A phenylalanine on one helix of YtrA, an HTH-type transcriptional repressor from Bacillota, stood out in a largely hydrophobic site bordered by loops. The starting design, a 67-residue minibinder, laid two helices across it. All structures and binding outcomes here were computed, not measured.

Target: MIVLDYSAKTPIFEQIKEQIIFLVQKGVFLPNVRLPSIRALAAQLGVNVNTVKHAYQVLEESDIIYSELGKGFFVAQNAADNKKVKGEALEVVRAAVSSALSMGVKKEELFNLIEALSENI

Starting binder: SEAEEQLERMLEFLSELVEELIEAVREAIENGFNEESEREIRRLLQQLFFIPMLIIMEIEEIIRESQ

Folding the sequences together gives this model.
């Protein structure tokens, strides 16, 4: 019962990456917890092993997970407060805010939007 | 055990997602199904499909450890 959105514009490996980051952010995957093996997760999801491997490689490059030889992959100590992930998210926001300002959105309207979104934590 | 603690966290999170989905659907019925409510429900459903796979894998690991 796996649902990866094969019709979505987002590549499958990116969806796997986003789901793992989400579970780390929610405290489901705590620091130093062992993740499923690449082979086991690929089998469960019904996807190519190289797709999961790619997702894990990107997560490791971003310091969300780390590997230990012969033991597998583990959640990094500061994965939930990861500066690379946070920085990438803020760059997306910066681009969107710049665009909105140039289209006439006012600073006060942006503050109201942020406040409304923050109430849905 | 660590595996049992991990399973408990996954089950608690799954329960929270189910409650959030029920509330989101209730609000859509009462206040109208719009683009915002559709987007929220889709997000919750996506999350609800990934977690059961991990739960199954964790249960299988616990069973293997007991053998």
């Amino acid at each position: 019962m796996i649902v990866l959105d094969y019709s979505a514009k987002t590549p499958i490996f990116e969806q796997i990456k986003e789901q793992i980051i989400f579970l780390v952010q929610k405290g489901v995957f705590l620091p130093n917890v062992r993740l499923p093996s690449i082979r086991a997760l690929a089998a469960q999801l019904g996807v190519n092993v190289n797709t999961v491997k790619h997702a894990y490689q990107v997560l490791e490059e971003s310091d969300i997970i780390y590997s230990e030889l012969g033991k597998g992959f583990f959640v990094a100590q500061n994965a939930a407060d990861n500066k690379k992930v946070k920085g990438e998210a803020l760059e997306v926001v910066r681009a969107a805010v710049s665009s909105a300002l140039s289209m006439g959105v006012k600073k006060e309207e942006l503050f109201n939007l942020i406040e409304a979104l923050s109430e849905n934590i | 055990s660590e595996a049992e603690e991990q399973l408990e966290r996954m089950l608690e999170f799954l329960s929270e997602l189910v409650e959030e989905l029920i509330e989101a659907v209730r609000e859509a019925i009462e206040n109208g199904f719009n683009e915002e409510s559709e987007r929220e429900i889709r997000r919750l459903l996506q999350q609800l499909f990934f977690i059961p796979m991990l739960i199954i894998m964790e249960i299988e690991e616990i069973i293997r450890e007991s053998q």

Every swap was made in the binder, and each candidate was compared with the baseline, the best design so far.

## Candidate 1: I22T, Q46I

I22, on helix 1, had no lasting target contact, while Q46, on helix 2, grazed target D5 and Q19. The candidate was a poorer predicted binder and was dropped. It had no reliable pose, perhaps because isoleucine suited those polar neighbours badly.

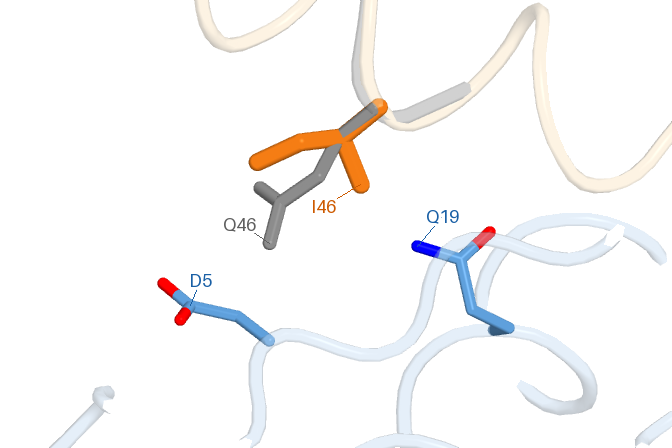
Q46I near target D5 and Q19, overlaid on the earlier pose, with the old side chain gray, the new one orange and target residues blue. These views use one predicted model apiece and draw its polar contacts as dashes; some don't hold up in repeat predictions, and the text doesn't count them.

## Candidate 2: V25I, F49G

V25 lay away from the interface, and F49 rested against target V3. The pair was predicted to be helpful and became the baseline. G49 only brushed target V3 and Q19, but binder F50 reached target V3 and L4 while losing L23. Removing one ring may have made room for its neighbour.

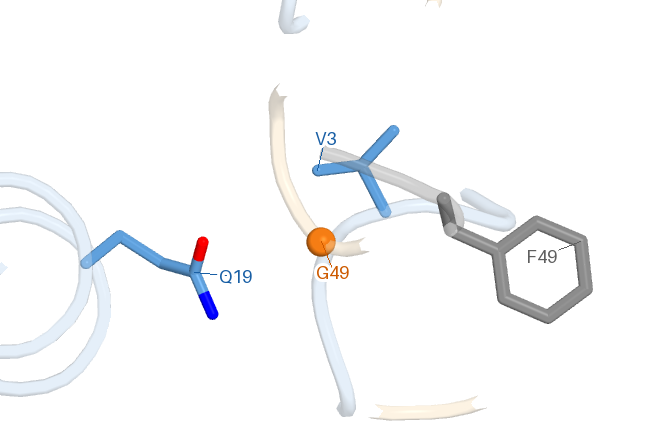
F49G with target V3 and Q19.

## Candidate 3: E40K, Q46L, I51V

Of these helix 2 residues, only I51 steadily touched the target, at L23 and V28. Together the swaps were predicted to be very harmful and were discarded. No dependable pose emerged to separate the effects of reversed charge, lost polarity and shortened reach.

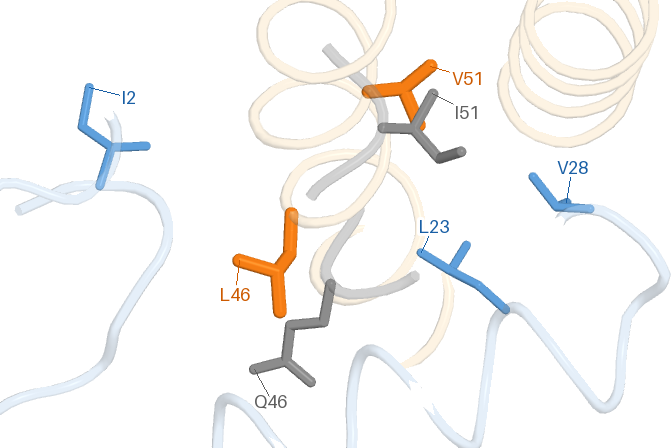
Q46L and I51V overlaid on the earlier pose, with target I2, L23 and V28.

## Candidate 4: G49K, F50I, I51V

G49 skimmed target V3 and Q19, and I51 met L23 and V28. Between them, F50 nestled among target V3, L4, I16, Q19 and L45, with a backbone hydrogen bond to Q19. This far poorer predicted binder had no credible pose and was dropped. Isoleucine may have underfilled the ring's pocket, or lysine crowded its edge.

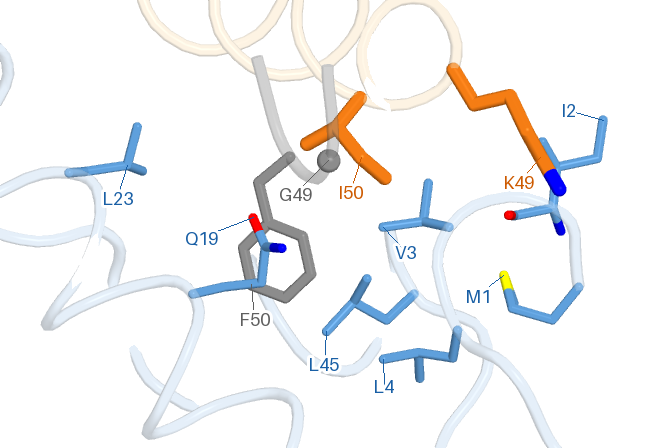
F50I and G49K overlaid on the earlier pose, with target residues including V3, Q19 and L45.

## Candidate 5: I51V, M57L

I51 contacted target L23 and V28, while M57, further along helix 2, covered P36, A40 and Q44. The swaps were predicted to be harmless but no improvement, so the baseline stayed. V51 hardly reached target L23, whereas L57 added L41, possibly an even trade.

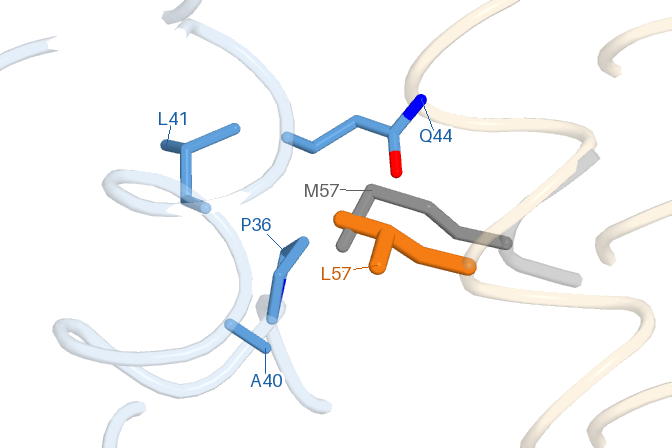
M57L with target P36, A40, L41 and Q44.

## Candidate 6: E8K, Q46L

Neither E8, on helix 1, nor Q46 held a steady target contact. The result was a much poorer predicted binder without a trustworthy pose, and it was set aside. Contacts did not explain this, although a hydrophobic residue at 46 had again accompanied a lost pose.

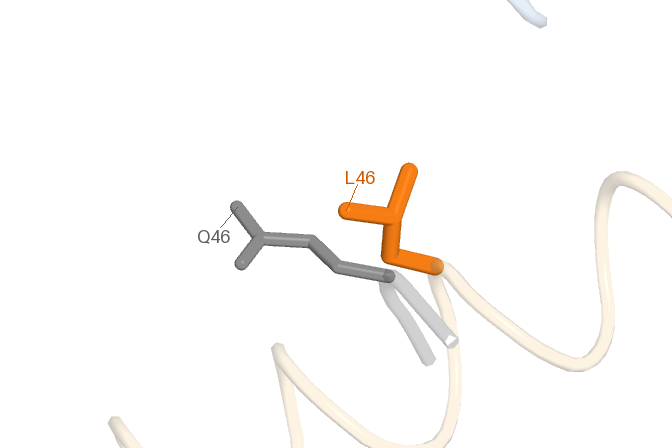
Q46L overlaid on the earlier pose, with no target residue close enough to draw.

## Candidate 7: L45K

Binder L45, on helix 2, made no persistent target contact. The swap was predicted to be harmful and was not kept. K45 grazed target I2, and binder F50 lost target L4, I16 and its hydrogen bond to Q19. Candidate 5 had tolerated those same losses, so the cause remained unclear.

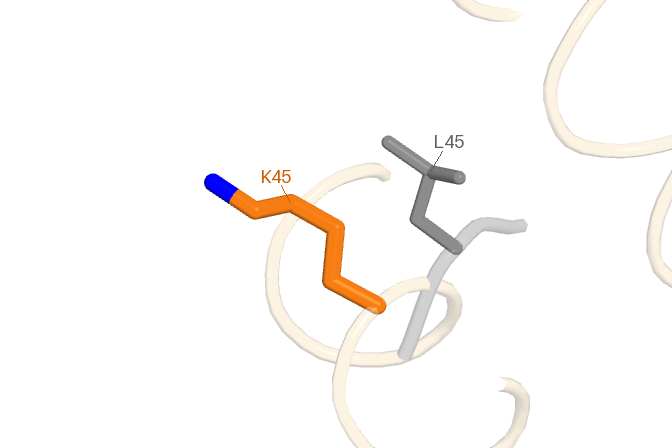
L45K, with no target residue close enough to draw.

## Candidate 8: Q6K, F50Y

Q6 hydrogen-bonded to the backbone of target V28 and touched F29, while F50 filled its pocket. Predicted to be strongly harmful, the pair was rejected. No convincing pose remained. Tyrosine may have pushed a hydroxyl among hydrophobic side chains, or lysine may have disrupted the hydrogen bond.

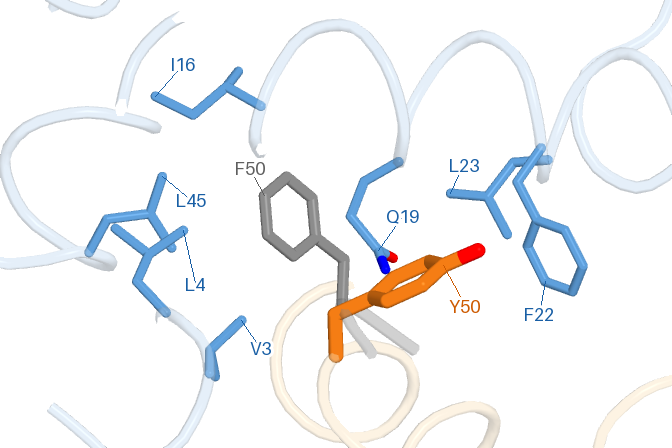
F50Y overlaid on the earlier pose, with target residues including I16, Q19 and L45.

## Candidate 9: G49D, M53A

G49 lay lightly against target V3 and Q19, and M53 spanned L41, Q44 and L45. The candidate was a poorer predicted binder, leaving the baseline unchanged. A53 kept only target Q44, D49 brushed I2, and binder F50 traded V3, L4 and I16 for I20. Alanine was probably too small, though aspartate may also have disturbed the pocket.

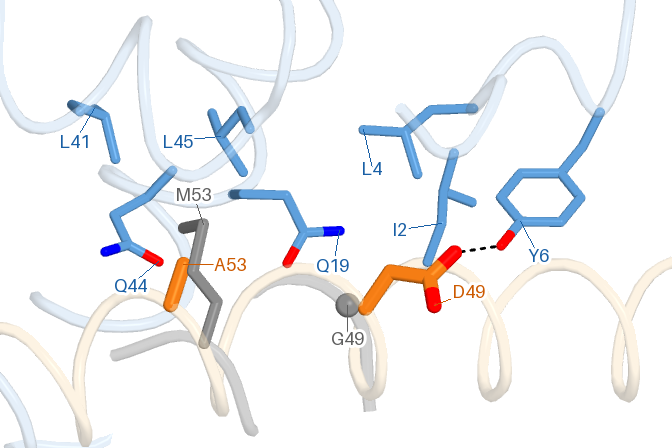
M53A and G49D with target residues including I2, L41, Q44 and L45.

## Candidate 10: M10Y, R43N, L54M

M10 grazed target V28 and F29, L54 leaned on F29, and R43 had no steady partner. The set was predicted to be very harmful and was abandoned. With no reliable pose, crowding around target F29 was only a guess.

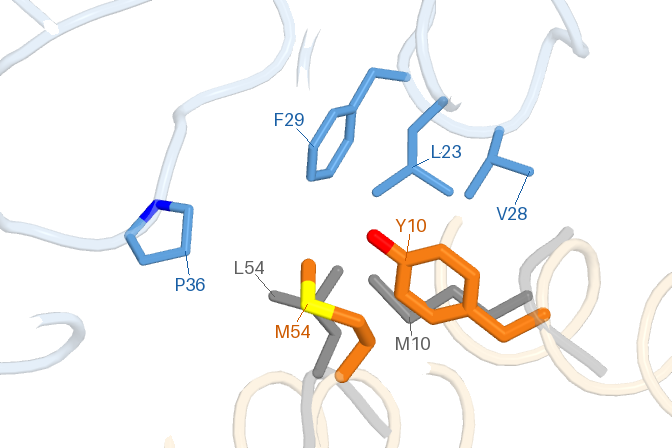
L54M and M10Y overlaid on the earlier pose, with target L23, V28, F29 and P36.

## Candidate 11: R9M, F13Y, I51T

R9 hydrogen-bonded to the backbone of target V28 and lay against L30. F13 touched target F22, K26 and V28, and I51 met L23 and V28. A far poorer predicted binder resulted and was dropped. Its pose was uncertain, plausibly because it lost a hydrogen bond donor and brought two hydroxyls to a greasy surface.

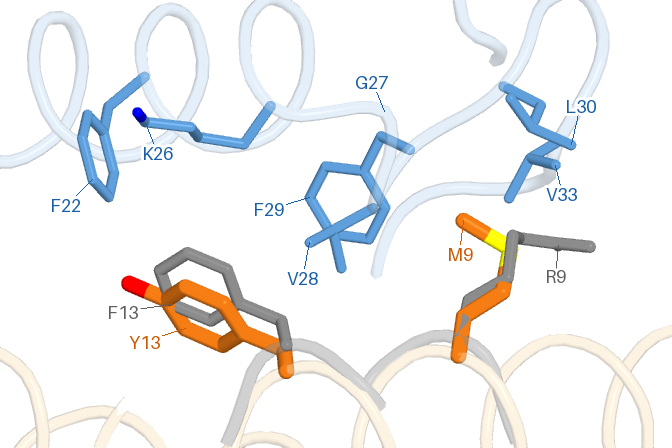
F13Y and R9M overlaid on the earlier pose, with target residues including F22, K26, V28 and L30.

## Candidate 12: L48V, M53V

L48 had no regular contact, while M53 covered target L41, Q44 and L45. This was a better predicted binder and became the baseline. V53 retained target Q44 and L45, binder L17 reached target F22, and binder Q46 hydrogen-bonded to the backbone of target V3. Valine perhaps allowed closer seating while preserving contact that alanine had lost, though neither swap was tested alone.

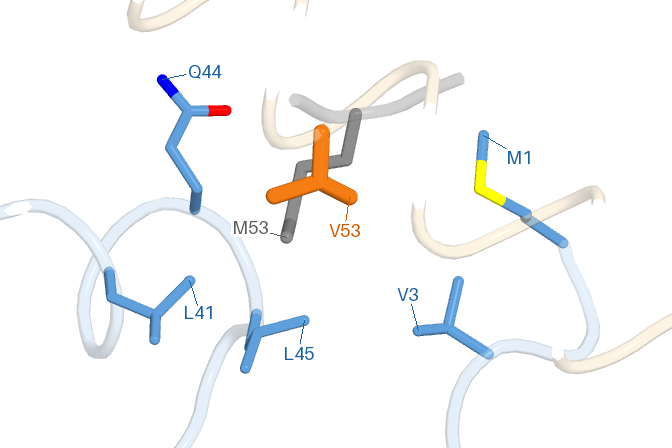
M53V with target residues including L41, Q44 and L45.

## Candidate 13: L17F, R42H

L17, on helix 1, sat against target F22, and R42 skimmed D5. The swaps were predicted to be harmful and were not retained. Neither new residue held a contact, and binder Q46 lost hydrogen bonds to target V3 and Q15. The larger ring may have fitted badly beside target F22.

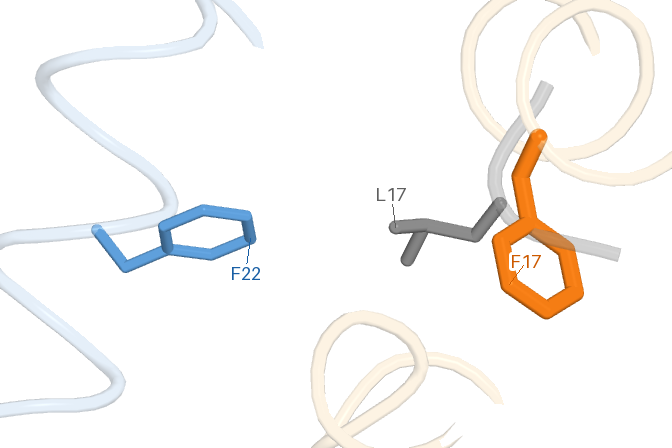
L17F with target F22.

## Candidate 14: F13L

F13, on helix 1, contacted target F22, L23, K26 and V28. This single swap was predicted to be helpful and was carried forward. L13 kept only target K26 and V28, while binder Q6 shifted its packing from target F29 to V28. Fewer contacts had come with a better prediction, suggesting that this spot preferred a smaller hydrophobic side chain.

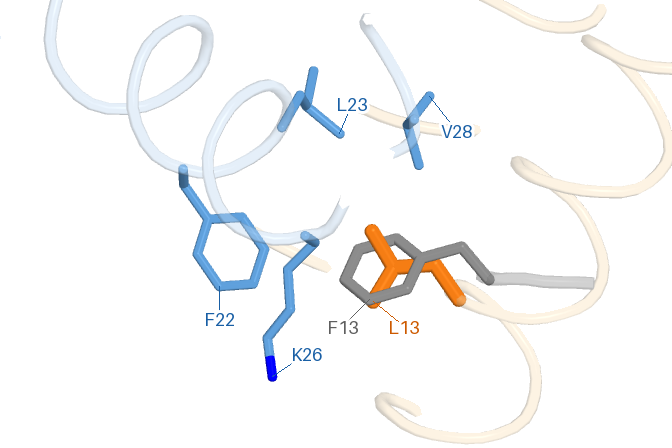
F13L with target F22, L23, K26 and V28.

## Candidate 15: I22K, Q46K

I22 remained outside the interface, while Q46 touched target I2 and hydrogen-bonded to Q15 and the backbone of V3. The candidate was a poorer predicted binder, so the baseline stood. K46 lay against target I2 and V3 and made a backbone hydrogen bond to Q19, but lost both earlier bonds. Glutamine's amide, which both donates and accepts hydrogen bonds, probably fitted better.

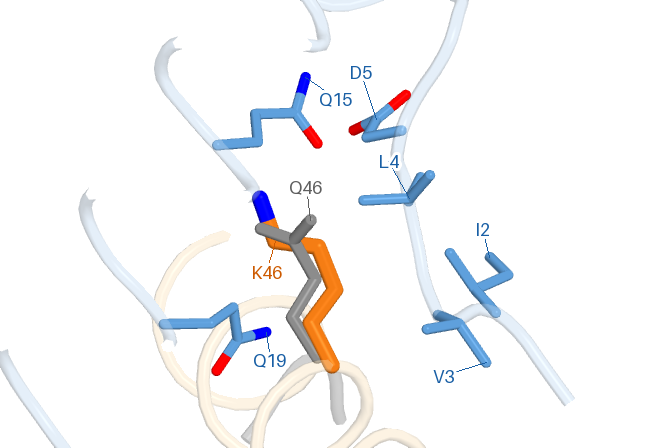
Q46K with target residues including I2, V3, Q15 and Q19.

## Candidate 16: L45K, P52S, M57L

Binder L45 brushed target M1 and I2, P52 had no steady contact, and M57 covered target P36, A40, L41 and Q44. The combination was predicted to be helpful and became the baseline. The swapped positions kept their contacts, while binder F50 gained target I16 and I20, and binder I51 gained target L23. Removing proline may have relaxed helix 2, since L45K and M57L had brought no gain earlier, but the credit could not be divided.

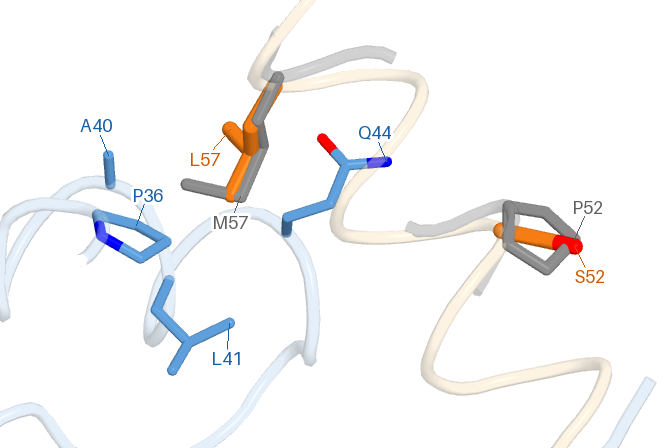
M57L and P52S with target P36, A40, L41 and Q44.

## What the predictions favored

Candidate 16 was the best overall, a far better predicted binder than the start, with a confidently modelled interface. It carried F13L, V25I, L45K, L48V, F49G, P52S, M53V and M57L.

Final binder: SEAEEQLERMLELLSELVEELIEAIREAIENGFNEESEREIRRLKQQVGFISVLIILEIEEIIRESQ

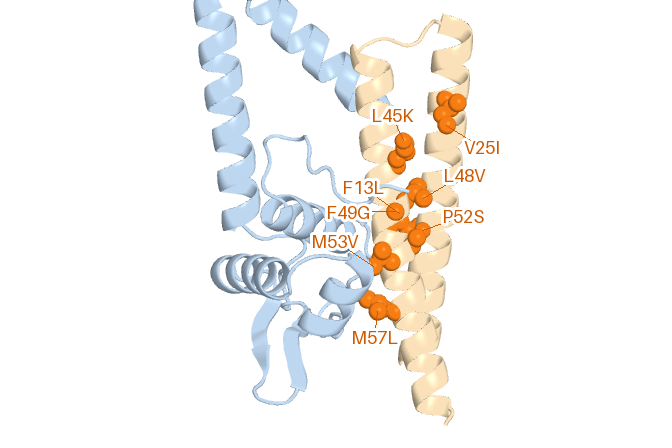
The final complex, with the target pale blue, the binder pale orange and side chains differing from the start as orange spheres.

The predictions favored phenylalanine at binder position 50, set among target V3, I16, Q19, I20, L23 and L45, with little bulk beside it at 49. Medium-sized aliphatic side chains supplied much of the rest: L13 against target K26 and V28, L17 against F22, I51 against L23, V53 against Q44 and L45, and L54 and L57 along the surface around P36.

Polar residues secured the edges. Binder Q6 and R9 hydrogen-bonded to the backbone of target V28, binder Q46 bonded to target V3 and Q15, and binder E61 formed a salt bridge with target R34.

The predictions argued against replacing binder Q46 or F50, placing aromatic rings at 10, 13 or 17, putting charge at 49, or shrinking 53 to alanine. Most of these cautions came from combined swaps, so they remained inferences.